The target was thioredoxin from Clostridium.

Target sequence: MVKDIFDSNFKEEVLECDKPVVVEFFATWCPHCKALAPVLEKVSEETEGVKFVRMDIDQNLESVRRFNIESTPTLIIFENGEIVDANIGFLPRRQLVDFIQANI

Starting nanobody, numbered sequentially along the chain: QVQLVESGGGLVQAGGSLRLSCAASGFTFTIIQMYWYRQAPGKEREWVAAISVRRGKPRYADSVKGRFTISRDNAKNTVYLQMNSLKPEDTAVYYCNVNAIDSGGRLYEYWGQGTQVTVSA

The two are predicted to dock like this:
């Protein structure tokens, strides 16, 4: 499951989480984000011990500014409150799975 | 100034080997991921290999798996691509790509100039 989160709960949902967290920055109007959504959902169901969340860039301007999000989709992986990896732009399913698995 | 400098390209016969290097310099930001991409004339740029700086785990496109090896020199912010059993379809400009973060967690992407690899039949 990929949970929608917001600036108001980012600290609790991501920085204070005791599991690795995959954060997708997306936009509802972004064609690549629409294509990625079902892939990310399926990966989230197949990956144990990892939390998956997403943030709409139009609703979360503080995080967009904080992380310098300039394109969508952008994936950031957090562990113990720190960024451990990121991918800017679209990844096909296999590359998405490999990116996540390299960082958990 | 941030610089990514690729080297090691050239002309090689099919079945041969080349070793590409990408030296990253001038970074005040933390490099987190290093990639190799390639682009053949008239084709879209494609991902070839990646290595996570923190985890050191390599990843490869299916078309090169078992033939190419990505590695990193931890001391020099240099990434390598050892290319073995080269095929004419590996002919392309190979690009180094780096994702980095600053102290505030802001993301940055950098590209090298590219190095030509030509594999003759």
């Amino acid at each position: 499951m990929v949970k929608d989160i917001f600036d108001s709960n980012f600290k609790e949902e991501v920085l204070e989480c005791d599991k690795p967290v995959v954060v997708e920055f997306f936009a509802t109007w972004c064609p690549h984000c629409k294509a990625l959504a079902p892939v990310l959902e399926k990966v989230s169901e197949e990956t144990e011990g990892v939390k998956f969340v997403r943030m709409d860039i139009d609703q979360n301007l503080e995080s967009v500014r904080r992380f310098n999000i300039e394109s969508t989709p952008t994936l950031i992986i957090f562990e113990n409150g720190e960024i451990v990896d990121a991918n800017i732009g679209f990844l096909p399913r296999r590359q998405l799975v490999d990116f996540i698995q390299a960082n958990i | 100034q941030v610089q990514l400098v690729e080297s090691g390209g050239g002309l090689v016969q099919a079945g041969g080997s080349l070793r590409l290097s990408c030296a990253a310099s001038g970074f005040t930001f933390t490099i987190i991921q290093m990639y190799w991409y390639r682009q053949a004339p008239g084709k879209e740029r494609e991902w070839v290999a990646a290595i996570s700086v923190r985890r050191g785990k390599p990843r490869y496109a299916d078309s090169v798996k078992g033939r190419f090896t990505i590695s990193r020199d931890n001391a020099k912010n240099t990434v390598y691509l050892q290319m073995n059993s080269l095929k004419p379809e590996d002919t392309a400009v190979y690009y180094c790509n780096v994702n980095a973060i600053d102290s505030g967690g802001r993301l940055y992407e950098y590209w090298g100039q590219g190095t030509q690899v030509t594999v003759s039949a």

Every structure and binding effect described here was predicted by computation rather than measured.

## Alanine at 107

Binding was evaluated for alanine in place of the binder's Leu107, which was predicted to hurt it relative to the reference (the best design so far, initially the starting nanobody). This CDR3 leucine had packed against the target's Ile76 and Ala86, while its backbone hydrogen-bonded to Phe67 and Asn68. The variant had no reliable pose, suggesting that a methyl group was too small to anchor the loop.

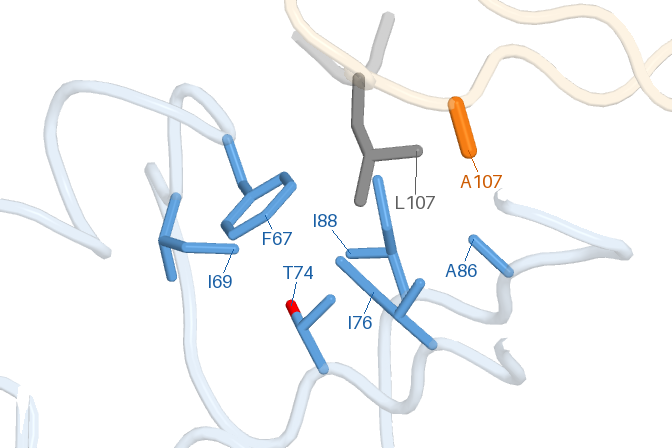
Alanine in place of Leu107 near target Phe67, Ile76 and Ala86, with the old side chain gray, the new one orange and target residues blue. Only one of the repeated predictions is pictured each time, with dashes for its possible hydrogen bonds; some don't hold up in repeat predictions, and the text doesn't count them.

## Leucine at 106

Predicted binding with leucine in place of Arg106 trailed that of the reference. The CDR3 arginine had hydrogen-bonded to the target's Asn68 and Arg65 backbone, and rested against Phe67 and Asn68. Leucine's side chain cannot form hydrogen bonds, which may explain why no dependable complex emerged.

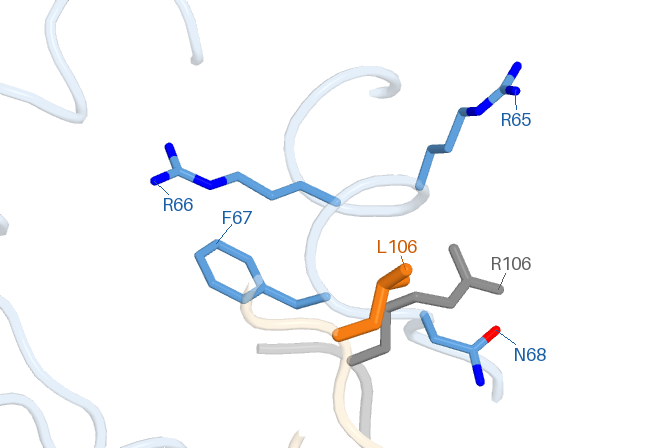
Leucine in place of Arg106, with target Arg65, Phe67 and Asn68.

## Alanine at 105

With alanine in place of Gly105, predicted affinity was neither raised nor lowered appreciably. The CDR3 glycine had only grazed the target's Arg66, Phe67 and Ile83, whereas alanine packed against Phe67. Elsewhere, binder Glu109 gained contact with target Ile88, but Arg106 and Leu107 lost their packing on Phe67 and Ile76, respectively. These shifts may have cancelled out.

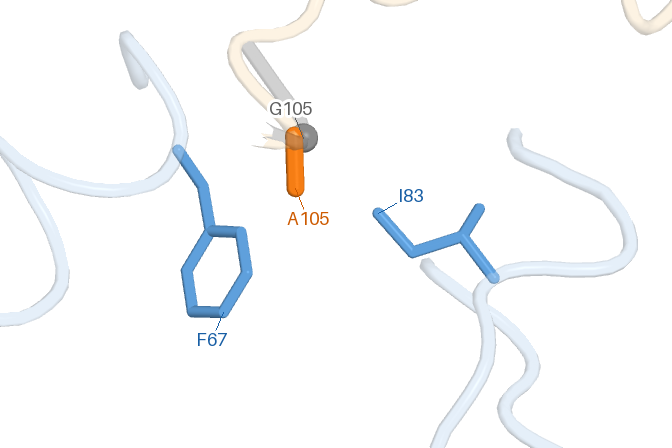
Alanine in place of Gly105, with target Phe67 and Ile83.

## Phenylalanine at 52

Phenylalanine in place of Ser52 was unfavorable for modelled binding. The CDR2 serine had lightly brushed the target's Asp85 and Asn103. The variant could not be placed with confidence, perhaps because a bulky nonpolar ring crowded these polar neighbors.

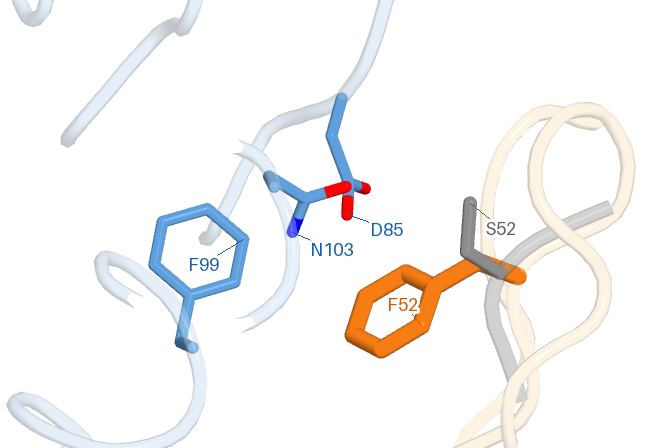
Phenylalanine in place of Ser52, with target Asp85, Phe99 and Asn103.

## Leucine at 105

The binder received leucine in place of Gly105, and the predicted outcome was a decline in binding. No trustworthy pose was found. Glycine's faint contacts did not explain this, and alanine had been tolerated here.

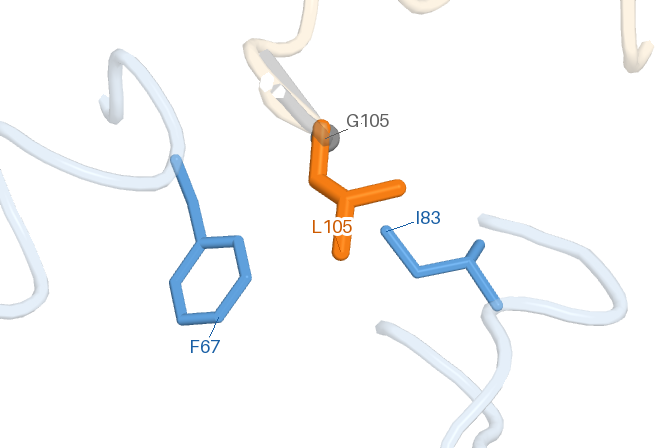
Leucine in place of Gly105, with target Phe67 and Ile83.

## Tyrosine at 55

With tyrosine in place of Arg55, predicted recognition of the target was poorer. The CDR2 arginine had formed a salt bridge with the target's Glu79. Neutral tyrosine cannot keep that charge pairing, a plausible reason its binding arrangement remained uncertain.

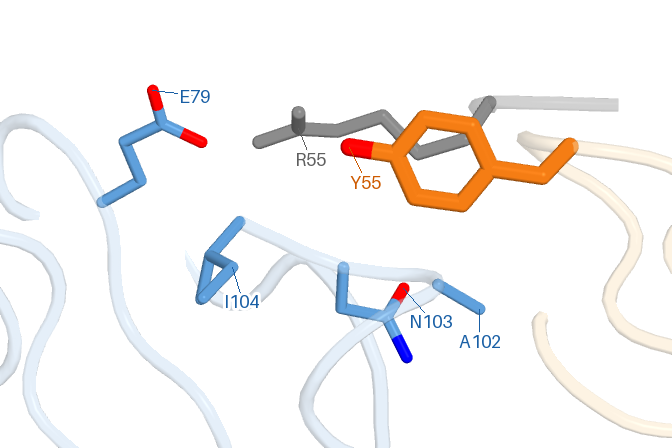
Tyrosine in place of Arg55, with target Glu79, Asn103 and Ile104.

## Threonine at 107

Threonine in place of Leu107 was evaluated and hurt computed binding. Like alanine, it gave no reliable complex. Both are shorter and less hydrophobic than leucine, so the target's Ile76 and Ala86 probably needed a longer nonpolar partner.

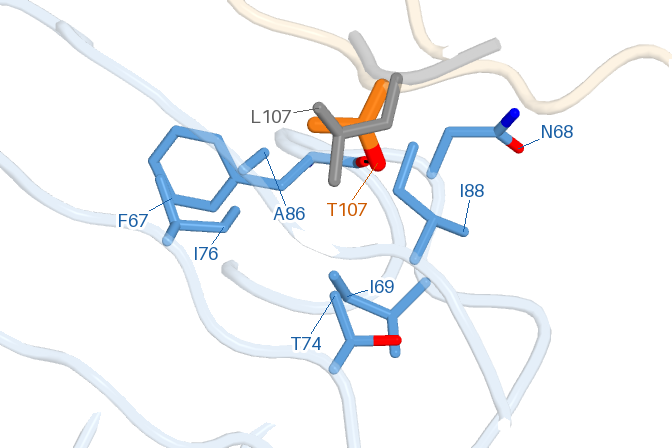
Threonine in place of Leu107, with target Phe67, Ile76 and Ala86.

## Threonine at 106

The variant with threonine in place of Arg106 trailed the reference in predicted binding. Its pose was unresolved. Threonine can donate a hydrogen bond, but probably could not reach the target's Asn68 and Arg65 backbone. Together with the leucine result, this suggested a need for both length and polarity.

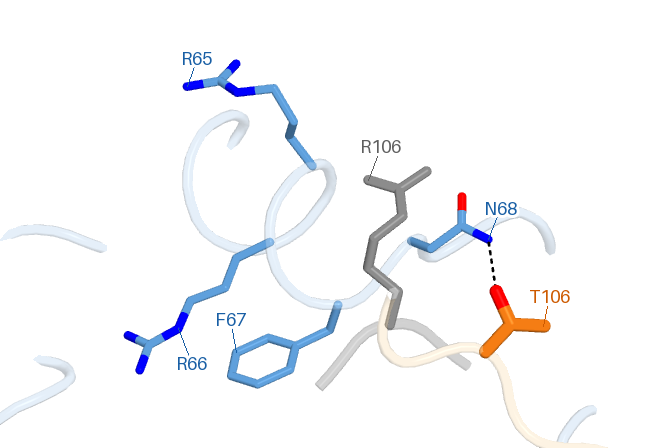
Threonine in place of Arg106, with target Arg65, Phe67 and Asn68.

## Proline at 59

With proline in place of Arg59, expected affinity was lowered. The CDR2 arginine had lain against Asp98, Phe99 and Ala102 on a target helix, and the variant lacked a credible pose. Proline probably could not cover that surface and may also have distorted the binder's backbone.

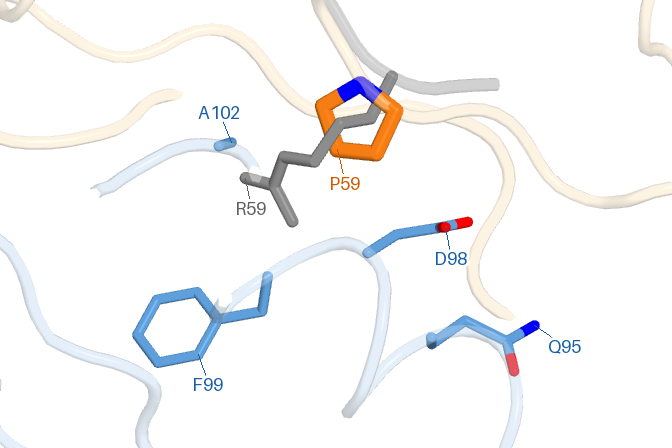
Proline in place of Arg59, with target Asp98, Phe99 and Ala102.

## Lysine at 54

Lysine in place of Arg54 had essentially no effect on predicted binding. The CDR2 arginine had packed against the target's Val84, which lysine scarcely reached. That packing apparently mattered little, at least with the positive charge retained.

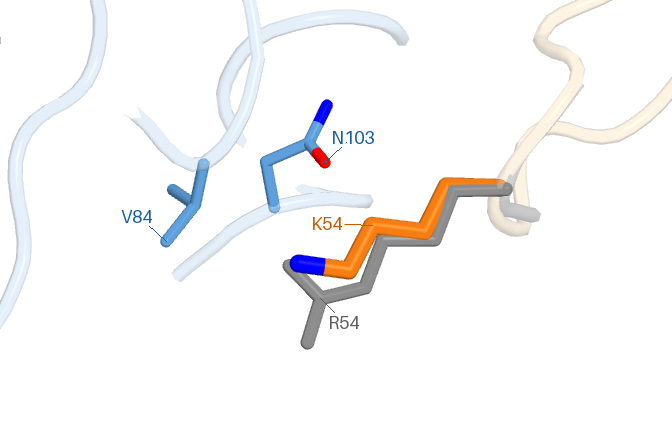
Lysine in place of Arg54, with target Val84 and Asn103 and the old binder laid onto the new pose.

## Lysine at 59

The next replacement was lysine in place of Arg59, and modelled binding declined. As with proline, no pose was convincing. Lysine kept the charge, so arginine's reach and flat guanidinium group were probably what suited the target's Asp98, Phe99 and Ala102.

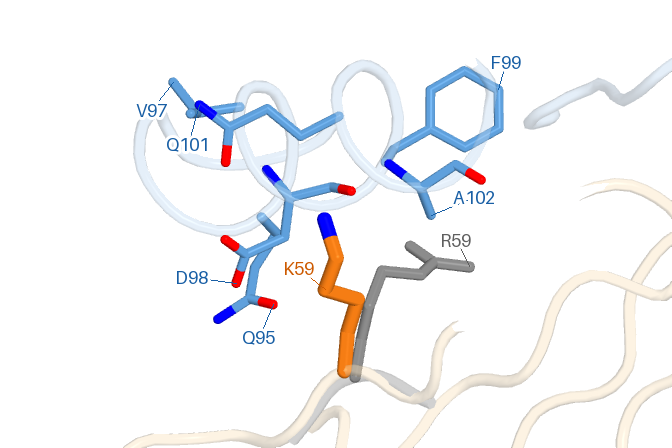
Lysine in place of Arg59, with target Asp98, Phe99 and Ala102 and the variant laid onto the earlier design's pose.

## Tyrosine at 105

With tyrosine in place of Gly105, predicted recognition was intact, about level with the reference. The ring packed against the target's Phe67 and Ile83, which glycine had only skimmed. Binder Ser52 also gained a hydrogen bond to Asp85, and Glu109 met Ile88, yet no clear benefit followed. Since tyrosine fitted, size alone could not explain leucine's result here.

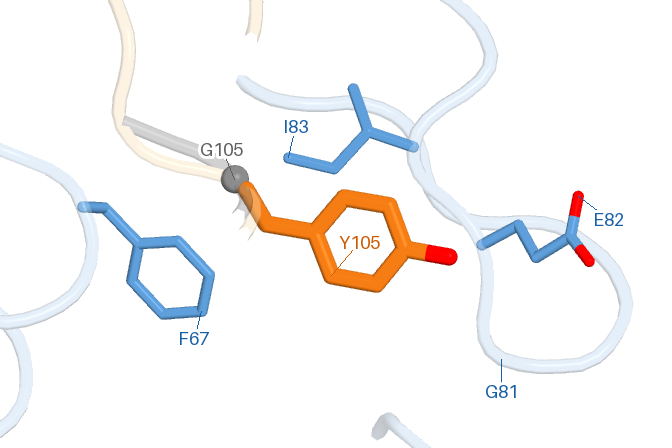
Tyrosine in place of Gly105, with target Phe67, Glu82 and Ile83.

## Leucine at 101

Binding was evaluated for leucine in place of Ile101, which neither helped nor hurt in the prediction. In CDR3, leucine turned a glancing contact with the target's Ile83 into packing. Binder Glu109 gained contact with Ile88 while Leu107 lost Ile76, in what appeared to be an even trade.

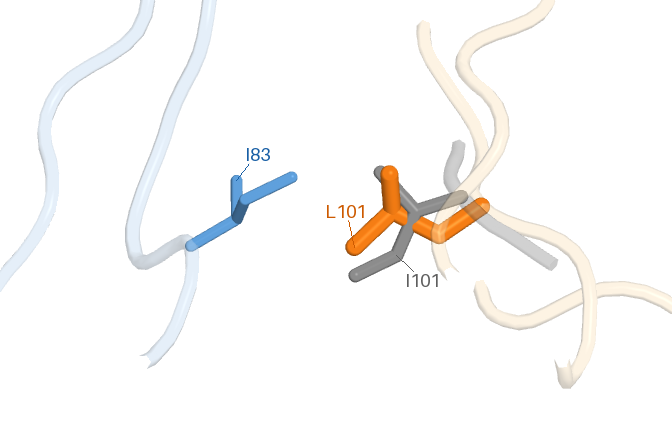
Leucine in place of Ile101, with target Ile83.

## Asparagine at 104

Predicted binding with asparagine in place of Gly104 resembled that of the reference. The CDR3 glycine had just brushed the target's Arg66, and asparagine made no lasting contact, so this position seemed peripheral. Binder Glu109 again packed against Ile88 without evident benefit.

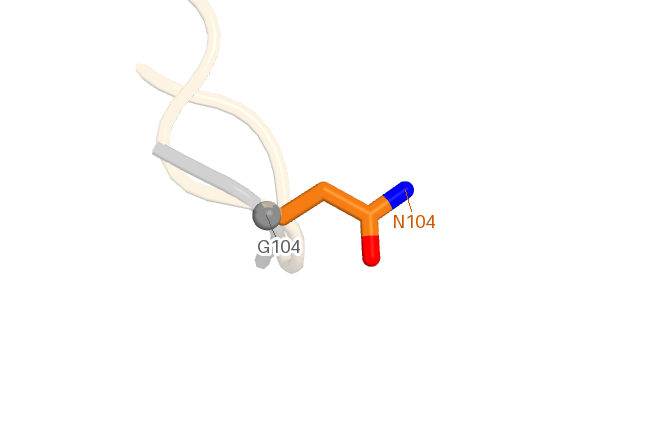
Asparagine in place of Gly104, with no target residue close enough to draw.

## Tyrosine at 99

With tyrosine in place of Asn99, predicted affinity was raised, and this variant became the reference. The CDR3 asparagine had hydrogen-bonded to the backbone of the target's Ala86. Tyrosine instead lay along Ala86, Asn87 and Ile88 and hydrogen-bonded to the Ile88 backbone. It probably suited this strand by combining broad packing with a polar anchor.

Binder Glu109 gained contact with Ile88 and Leu107 lost Ile76, but both shifts had also occurred in variants that made no difference.

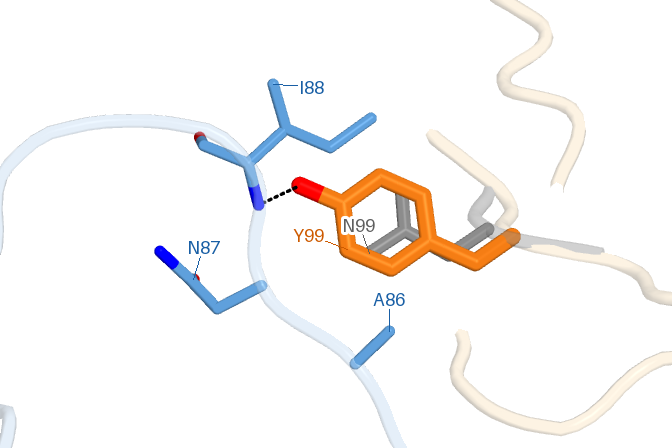
Tyrosine in place of Asn99, with target Ala86, Asn87 and Ile88.

## Serine at 33

Serine in place of Gln33, added to the Tyr99 reference, was strongly favorable for predicted binding, and the variant became the new reference. The CDR1 glutamine had both packed against and hydrogen-bonded to the target's Asp85. Serine kept only the hydrogen bond, but binder Tyr35 now also bonded to Asp85, and Ser52 packed against it. Binder Ile101 lost contact with Ile83. The shorter side chain probably let neighboring residues close around the carboxylate.

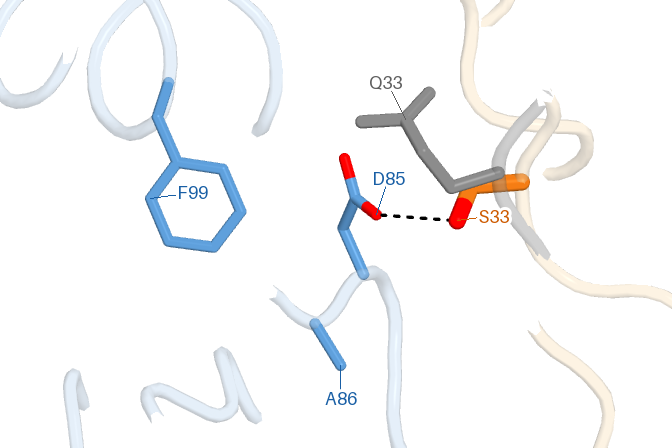
Serine in place of Gln33, with target Asp85, Ala86 and Phe99.

## Leucine at 32

The reference carrying Ser33 and Tyr99 received leucine in place of Ile32, with no appreciable change in predicted binding. Leucine kept this CDR1 position's packing on the target's Asp85 and added Ile83, which binder Ile101 also contacted. Binder Ser52 switched from packing on Asp85 to hydrogen-bonding with it, while Tyr35 lost its bonds to Asp85 and the Ala86 backbone. Gains and losses apparently balanced, and Ile32 was retained.

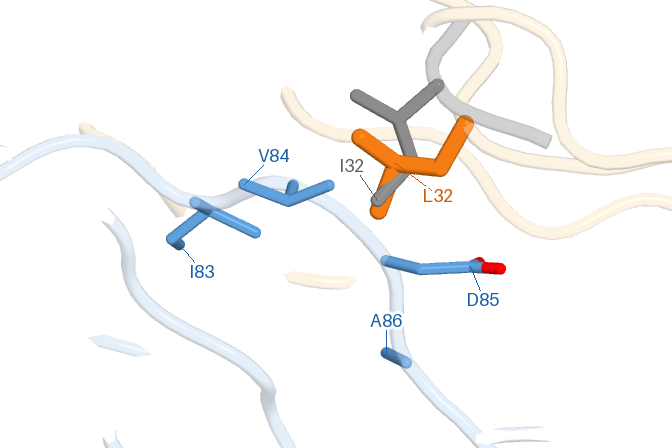
Leucine in place of Ile32, with target Ile83, Asp85 and Ala86.

## Final design and target preferences

The best design carried tyrosine in place of Asn99 and serine in place of Gln33. It had a confidently modelled interface and was predicted to bind far better than the starting nanobody.

Final sequence: QVQLVESGGGLVQAGGSLRLSCAASGFTFTIISMYWYRQAPGKEREWVAAISVRRGKPRYADSVKGRFTISRDNAKNTVYLQMNSLKPEDTAVYYCNVYAIDSGGRLYEYWGQGTQVTVSA

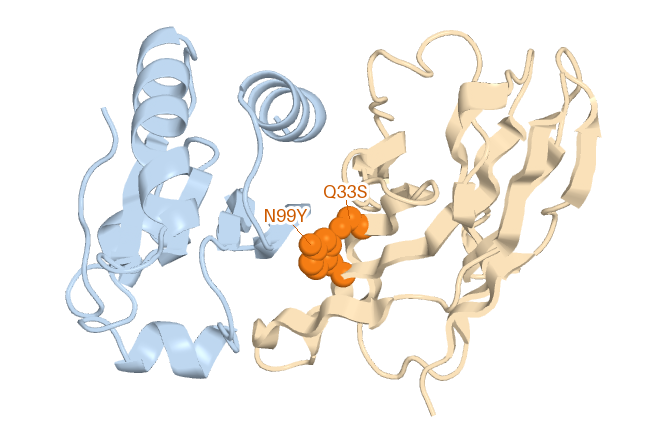
The final complex, with the target pale blue, the binder pale orange and side chains that differ from the start as orange spheres.

The predictions favored close contact with the target strand from Asp85 to Ile88. Asp85 suited a small hydrogen-bonding residue at binder position 33, supported by Tyr35, Ser52 and a salt bridge from Arg59. The Ala86 to Ile88 stretch suited tyrosine at 99, which could both pack and bond to the backbone.

Around that strand, they favored hydrophobic leucine at 107 against the target's Ile76 and Ala86. Arginine was preferred at 106 for Arg65 and Asn68, at 55 for Glu79, and at 59 for the helix bearing Asp98, Phe99 and Ala102.

The predictions disfavored shortening 106 or 107, tyrosine at 55, proline or even lysine at 59, phenylalanine at 52 and leucine at 105. Added packing on the target's Phe67 or Ile83 from binder positions 32, 101 or 105 brought no clear predicted gain.